# Reading a nanobody's interface with the protease Prp

A cysteine in a short helix, with strands and loops nearby, is the landmark of this site on the ribosomal processing cysteine protease Prp from Paenibacillus. The binder is a 124-residue nanobody with three binding loops, CDR1 to CDR3.

Target sequence: MITVTIVRNADKRITSFKIKGHAKYAKLGKDIVCAGVSAVSVGTVNSIEALANVKLPYAMDNGWLSSDIPVLADQETALKVQLLLESMIVMLNTIAESYGKYVVIKQQSLE

Starting binder: QVQLQESGGGLVQAGGSLRLSCAASGRTSSTLAMGWFRQAPGKEREFVAAIMWKGKSAYDADSVKGRFAISRDNAKNTVYLQMNSLKPEDTAVYYCAASFNIFISGDPSGYAYWGQGTQVTVSS

Folding the sequences together gives this model.
């Protein structure tokens, strides 16, 4: 199972995300659920860099990816980053609707 | 796009060593993992080793465990395969491959970009 953890602050802005695990839908290399989650999550990190001009800090290794979202002074840039992150969550939820035994999305508030 | 160029292949006697290099160029910033595969005549491509471009994880196939070591030099955009204690059954074309997937794969379908290959021949 892949676990997606989304952390939000009191204003509901995303402050971090973590993706961890293995779907086990199929063998690695043929696992379309793993491939989909990887494409959406890595694609979002790359989209934030290309479209919002923000290089997200992130850490990764086999079967996990995490990022702590920096506090951005420019309001327009911060809104673009949040929009792209919300889009990522929508896409991951879309995968989870079809493959709910293999992907779970958890949201947490820091208060 | 990413372009991959292998080098370091050749003819070597059994028990000998070779080091393969794979230089990546083009849009390499999206590369998350690199791997080595091999293909002997009439066989399907076989996984040899893979390494995360970031992080710590590296993996090798059971058939080469303890003999081959994958490594990387991110400053040179290059991955290496150190091959020791070579056997005639290691004779194959060796291919470098690249992926932007966070899930390391031993299957060729997990890799988006491929080099043209370098021949390794191990004589008995």
């Amino acid at each position: 199972m892949i676990t997606v953890t989304i952390v939000r602050n009191a204003d509901k802005r995303i402050t971090s995300f973590k993706i961890k695990g293995h779907a086990k839908y199929a063998k690695l290399g043929k696992d379309i659920v793993c491939a989909g989650v990887s494409a959406v999550s890595v694609g979002t990190v790359n989209s934030i860099e290309a479209l919002a001009n923000v290089k997200l800090p992130y850490a990764m290794d086999n079967g996990w990816l995490s990022s702590d979202i920096p506090v951005l002074a420019d309001q327009e840039t911060a809104l673009k980053v949040q929009l792209l992150l919300e889009s990522m969550i929508v896409m991951l939820n879309t995968i989870a609707e079809s493959y709910g035994k293999y992907v779970v999305i958890k949201q947490q508030s820091l208060e | 796009q990413v372009q991959l160029q292998e080098s370091g292949g050749g003819l070597v006697q059994a028990g000998g060593s070779l080091r393969l290099s794979c230089a990546a160029s083009g849009r390499t910033s999206s590369t998350l993992a690199m791997g080595w595969f091999r293909q002997a005549p009439g066989k399907e491509r076989e996984f040899v080793a893979a390494i995360m471009w970031k992080g710590k994880s590296a993996y090798d196939a059971d058939s080469v465990k303890g003999r081959f070591a994958i490594s990387r030099d991110n400053a040179k955009n290059t991955v290496y395969l150190q091959m020791n204690s070579l056997k005639p059954e290691d004779t194959a074309v060796y291919y470098c491959a690249a992926s932007f997937n966070i899930f390391i794969s031993g299957d060729p379908s997990g890799y988006a970009y491929w080099g043209q290959g370098t021949q390794v021949t191990v004589s008995s």

All structures and binding changes here come from computer predictions rather than measurements. Residues are numbered sequentially along each chain, not by an antibody scheme. Each step makes substitutions in the binder and is compared with the parent sequence, the best design so far.

## Step 1

Should K to Y at position 56, with N to W at position 101, be avoided?

Result: Not necessarily; the pair is predicted to be neutral, and the parent sequence stays. Position 56 in CDR2 bonds to target D61 through its backbone, which either residue can do. In CDR3, tryptophan trades asparagine's hydrogen bond to target S38 for contact with target G29, D31, C34 and A35, apparently an even exchange.

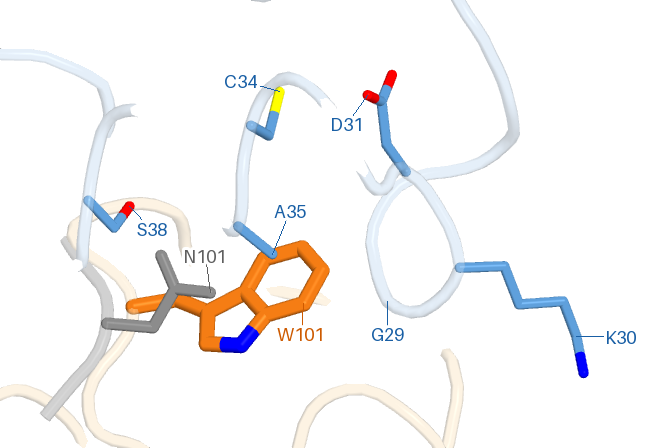
N to W at position 101 near target D31, C34, A35 and S38, with the old side chain gray, the new one orange and target residues blue. Throughout, dashed lines are the polar contacts of just the one model drawn; the description keeps to bonds found in a majority of the models.

## Step 2

Does binding survive I to L at position 102, F to L at position 103 and I to E at position 104 intact?

Result: No, predicted binding weakens sharply. In the parent sequence, binder I102 lies against target S38, M60 and L65, binder F103 against target I2 and C34, and binder I104 against target N62. The variant cannot be placed reliably, perhaps because this hydrophobic CDR3 stretch is reshaped and given a charge at once.

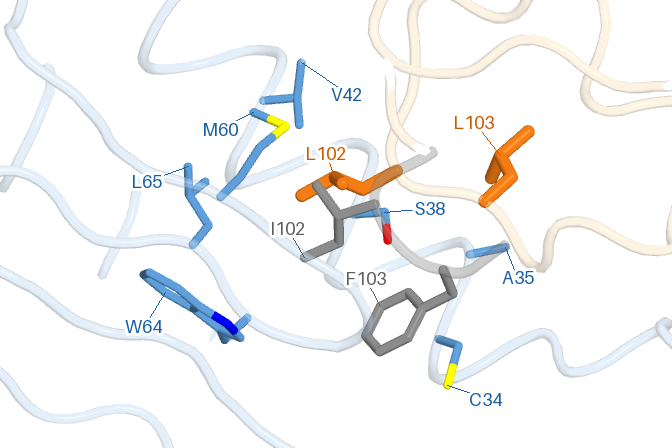
I to L at position 102 and F to L at position 103, with target C34, S38, M60 and L65.

## Step 3

Is combining S to D at position 30, K to L at position 54 and I to L at position 102 a good or bad idea?

Result: A bad idea by prediction; binding drops, and the binding mode is uncertain. Binder S30 only grazes target N46, but binder K54 hydrogen-bonds to target Y58, which leucine's side chain cannot do. Leucine at position 102 recurs from step 2, again with other substitutions, so its share is unknown.

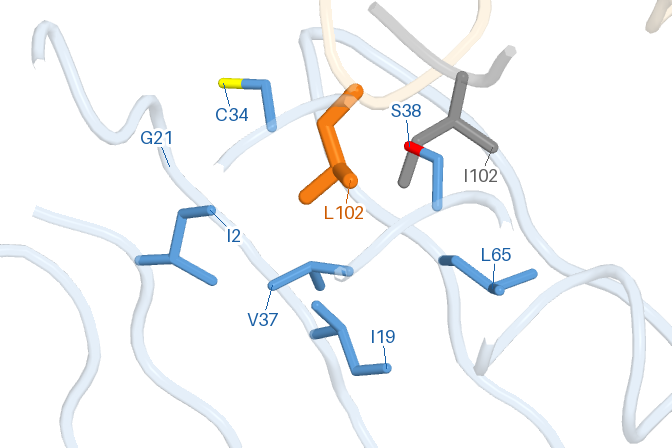
I to L at position 102, with target I19, V37, S38 and L65.

## Step 4

Would K to R at position 54, G to K at position 55 and I to L at position 104 hurt the binder's grip?

Result: Yes, the grip is predicted to weaken, with no dependable placement. Arginine keeps the charge beside target Y58, and leucine stays hydrophobic beside target N62, but both change shape. Binder G55 skims target M60 and D61, where a long lysine may not fit.

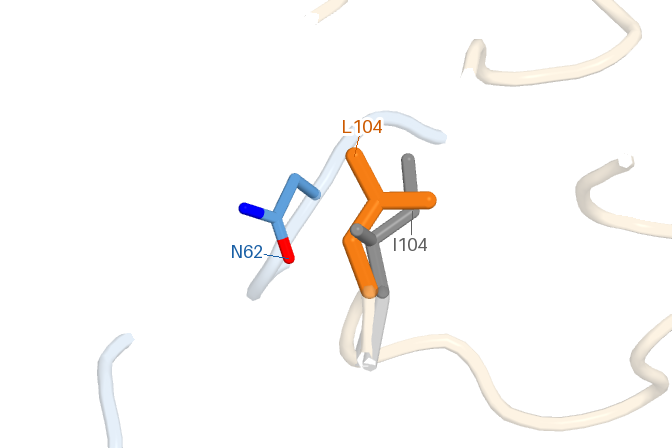
I to L at position 104, with target N62.

## Step 5

Which direction does binding move with F to N at position 103 and S to H at position 105?

Result: Downward, in a prediction that leaves the docking unresolved. Asparagine removes the ring that covers target I2, C34 and G63, plausibly leaving that surface poorly filled. Histidine also replaces a small serine that hydrogen-bonds to the backbone of target G29.

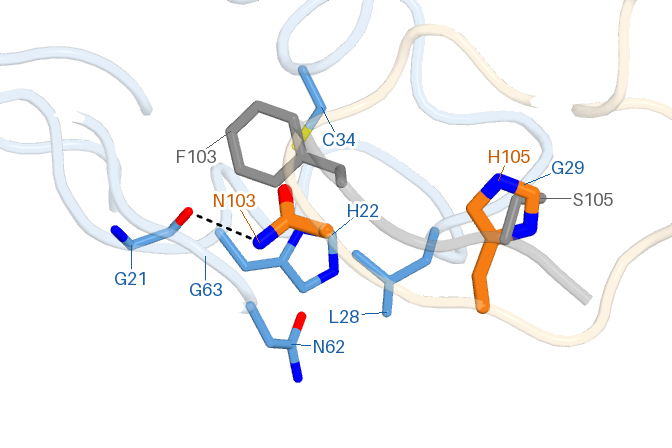
F to N at position 103 and S to H at position 105, with target G29, C34 and G63.

## Step 6

With K to R at position 56, Y to H at position 59 and S to T at position 105, does the binder hold more tightly or more loosely?

Result: Neither; predicted binding is about level, so the parent sequence stays. Arginine preserves the backbone bond to target D61. Threonine shifts the hydrogen bond from the backbone of target G29 to that of L28 and touches both. Histidine loses tyrosine's contact and hydrogen bond with target N62, suggesting these are dispensable.

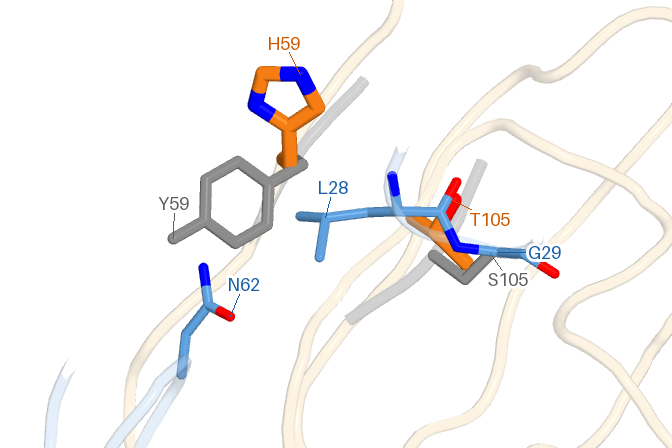
S to T at position 105 and Y to H at position 59, with target L28, G29 and N62.

## Step 7

Should Y to F at position 59, with I to Y at position 102, be avoided?

Result: No, predicted binding rises greatly, and this variant becomes the parent sequence. Binder Y102 keeps isoleucine's backbone bonds to target S38 and G63, extends its packing to target V42, G63 and W64, and hydrogen-bonds to target S41. A ring with a polar tip seems to suit this largely hydrophobic pocket between helix and strand. Binder F59 still touches target N62 but loses its hydrogen bond, so position 102 is the likelier contributor, though it is not isolated.

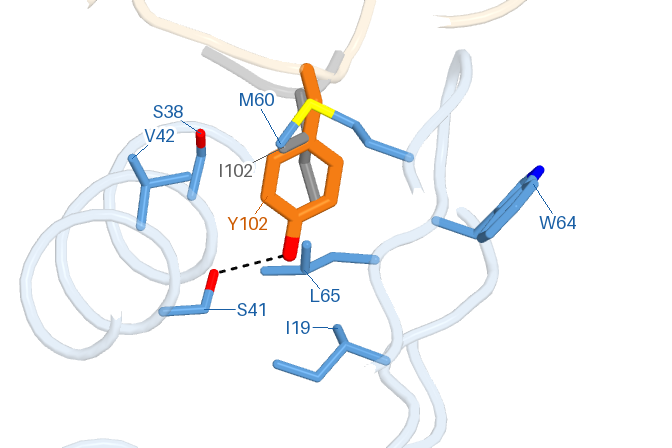
I to Y at position 102, with target S38, S41, V42, M60, W64 and L65.

## Step 8

Does binding survive T to I at position 31, N to S at position 101 and I to N at position 104 intact?

Result: No, modelled binding falls steeply. Position 31 in CDR1 has no lasting target contact with either residue. Serine at position 101 gives up the hydrogen bond to target S38. Asparagine at position 104 keeps the backbone bond to target N62 but loses isoleucine's packing against it.

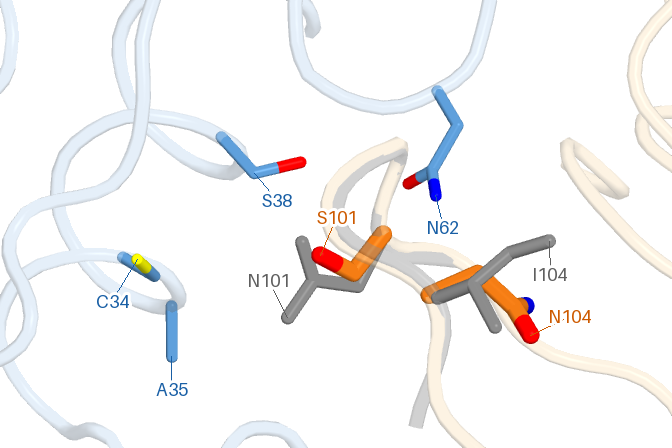
N to S at position 101 and I to N at position 104, with target S38 and N62.

## Step 9

Is combining G to L at position 55, S to D at position 57 and I to F at position 104 a good or bad idea?

Result: A bad idea by prediction; binding drops heavily, and no credible complex emerges. Binder S57 hydrogen-bonds to target D61, so aspartate there could bring two negative charges together. The other substitutions add bulk beside target M60, D61 and N62.

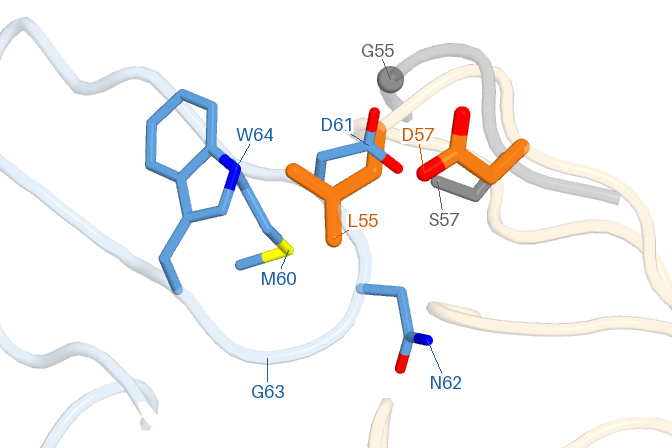
G to L at position 55 and S to D at position 57, laid onto the earlier design's pose, with target M60, D61 and N62.

## Step 10

Would T to I at position 31, N to S at position 101 and D to E at position 107 hurt the binder's grip?

Result: No, the grip is predicted to improve, and all three are carried forward. The contacts do not explain why. Binder I31 stays clear of the target, binder S101 only brushes target C34, A35 and S38, and binder E107 loses aspartate's salt bridge to target K30, merely grazing target D31. Because step 8 shares the first two substitutions, its loss probably comes from asparagine at position 104.

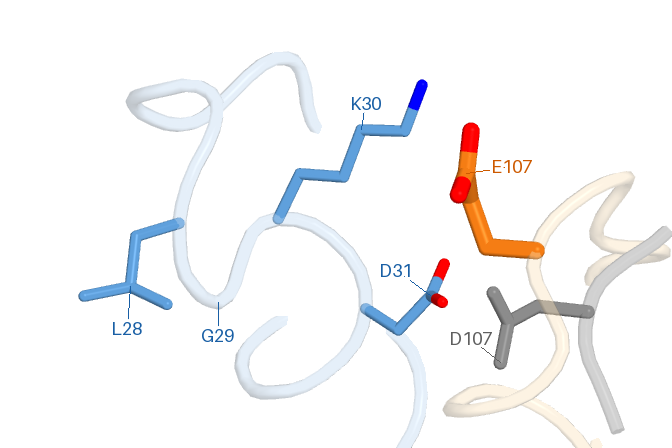
D to E at position 107, with target K30 and D31.

## Step 11

Which direction does binding move with M to R at position 52 and Y to F at position 102?

Result: Far downward in the prediction, with no trustworthy placement. Arginine puts a charge where methionine rests against target M60, D61 and N62. Phenylalanine lacks the hydroxyl that bonds to target S41. Either change could be responsible.

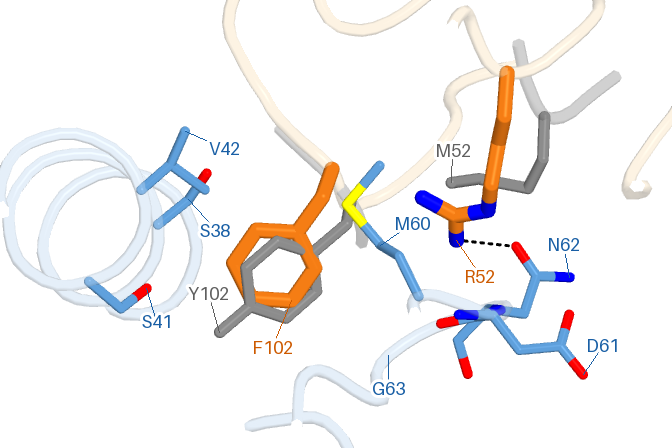
Y to F at position 102 and M to R at position 52, with target S41, M60, D61 and N62.

## Step 12

With G to E at position 55 and I to W at position 104, does the binder hold more tightly or more loosely?

Result: Much more loosely, according to a prediction that cannot settle on an orientation. Glutamate brings bulk and like charge near target D61, while tryptophan may be too large for isoleucine's place against target N62.

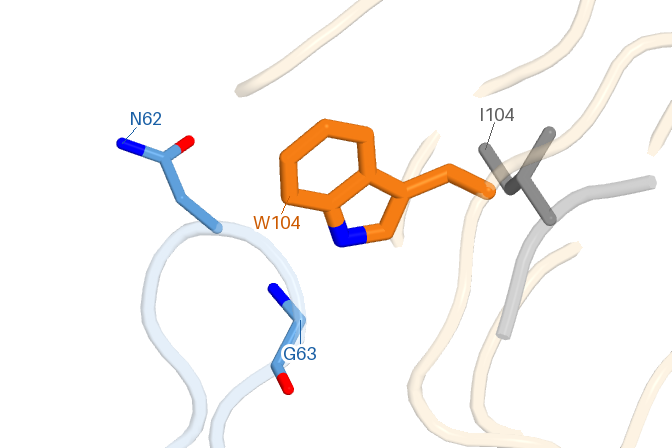
I to W at position 104, with target N62 and G63.

## Step 13

Should G to D at position 55, Y to D at position 102 and F to Y at position 103 be avoided?

Result: Together, yes; predicted binding plunges, and the arrangement becomes uncertain. One aspartate sits near acidic target D61, and the other replaces the ring against target V42, M60 and L65, where burying charge is probably costly. Position 103 also gains a hydroxyl near hydrophobic target I2 and V37.

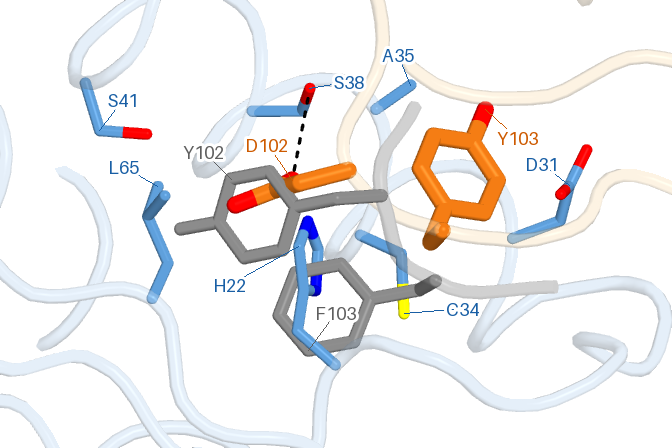
Y to D at position 102 and F to Y at position 103, with target C34, S38, S41 and L65.

## Step 14

Does binding survive K to G at position 56 and F to V at position 59 intact?

Result: Yes, and it is predicted to improve, making this the new parent sequence. Glycine loses the backbone bond to target D61. Valine touches target K24 and Y25 instead of N62, and binder E107 gains contact with target D31 and a hydrogen bond to the backbone of target L28. Smaller CDR2 residues may let the binder settle against this target loop, though neither substitution is tested alone.

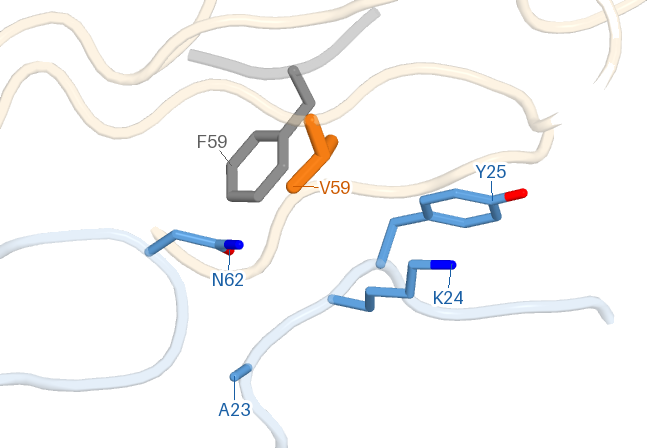
F to V at position 59, with target K24, Y25 and N62.

## Step 15

Is combining G to Y at position 55 and F to Y at position 103 a good or bad idea?

Result: A bad idea by prediction; binding drops sharply, with no convincing fit. The hydroxyl at position 103 may lack a partner among target I2, C34 and V37. Meanwhile, every replacement of binder G55 so far accompanies a loss, hinting at limited room or a backbone turn that needs glycine, although other substitutions are always present.

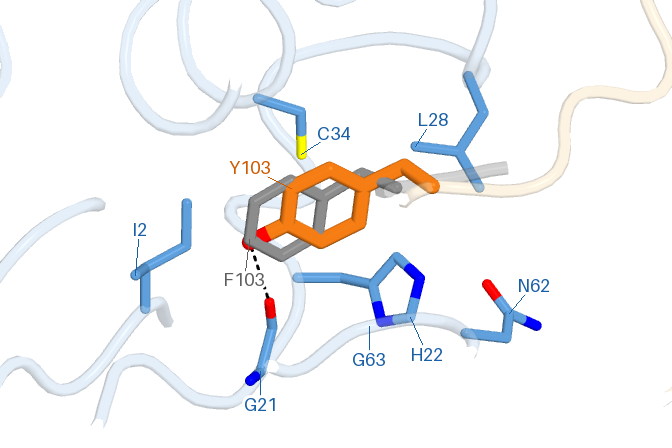
F to Y at position 103, with target I2, C34 and G63.

## Step 16

Would V to Y at position 59 and Y to F at position 102 hurt the binder's grip?

Result: Yes, the predicted grip weakens greatly. Binder F102 touches the same residues as tyrosine but loses the hydrogen bond to target S41. Binder Y59 returns to target N62, leaving target K24 and Y25, and binder K54 loses its bond to target Y58. Together with step 11, this suggests the hydroxyl at position 102 matters, though position 59 may share the cost.

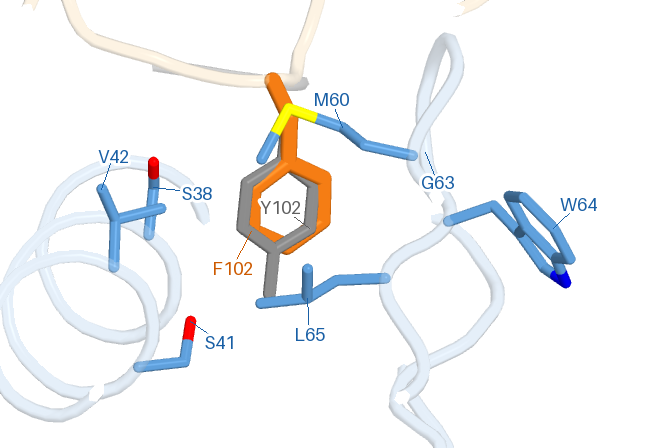
Y to F at position 102, with target S38, S41, V42, M60 and L65.

## The final design

The best design comes from step 14. It carries I31, G56, V59, S101, Y102 and E107, and is predicted to bind far better than the starting binder, with a confidently modelled interface.

Final binder: QVQLQESGGGLVQAGGSLRLSCAASGRTSSILAMGWFRQAPGKEREFVAAIMWKGGSAVDADSVKGRFAISRDNAKNTVYLQMNSLKPEDTAVYYCAASFSYFISGEPSGYAYWGQGTQVTVSS

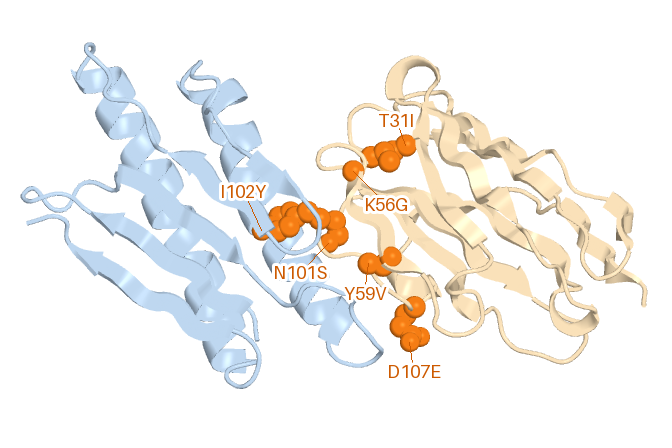
The final complex, with the target pale blue, the binder pale orange and side chains that differ from the start as orange spheres.

## What this target wants

The predictions favor an interface centered on CDR3. Binder position 102 suits tyrosine, with its ring against target V42, M60, W64 and L65 and its hydroxyl at target S41. Position 103 suits phenylalanine beside target I2, C34 and V37, and position 104 suits isoleucine against target Y25 and N62.

In CDR2, the favored design keeps binder M52 against target M60 to N62, with binder K54 and S57 hydrogen-bonding to target Y58 and D61 respectively. It has small residues at positions 55, 56 and 59, while positions 56 and 101 accept varied side chains.

The predictions argue against replacing binder G55, F103 or I104, removing the hydroxyl of binder Y102, or putting acidic side chains near target D61 or in the tyrosine's pocket. Because every step combines substitutions, each of these preferences remains an inference.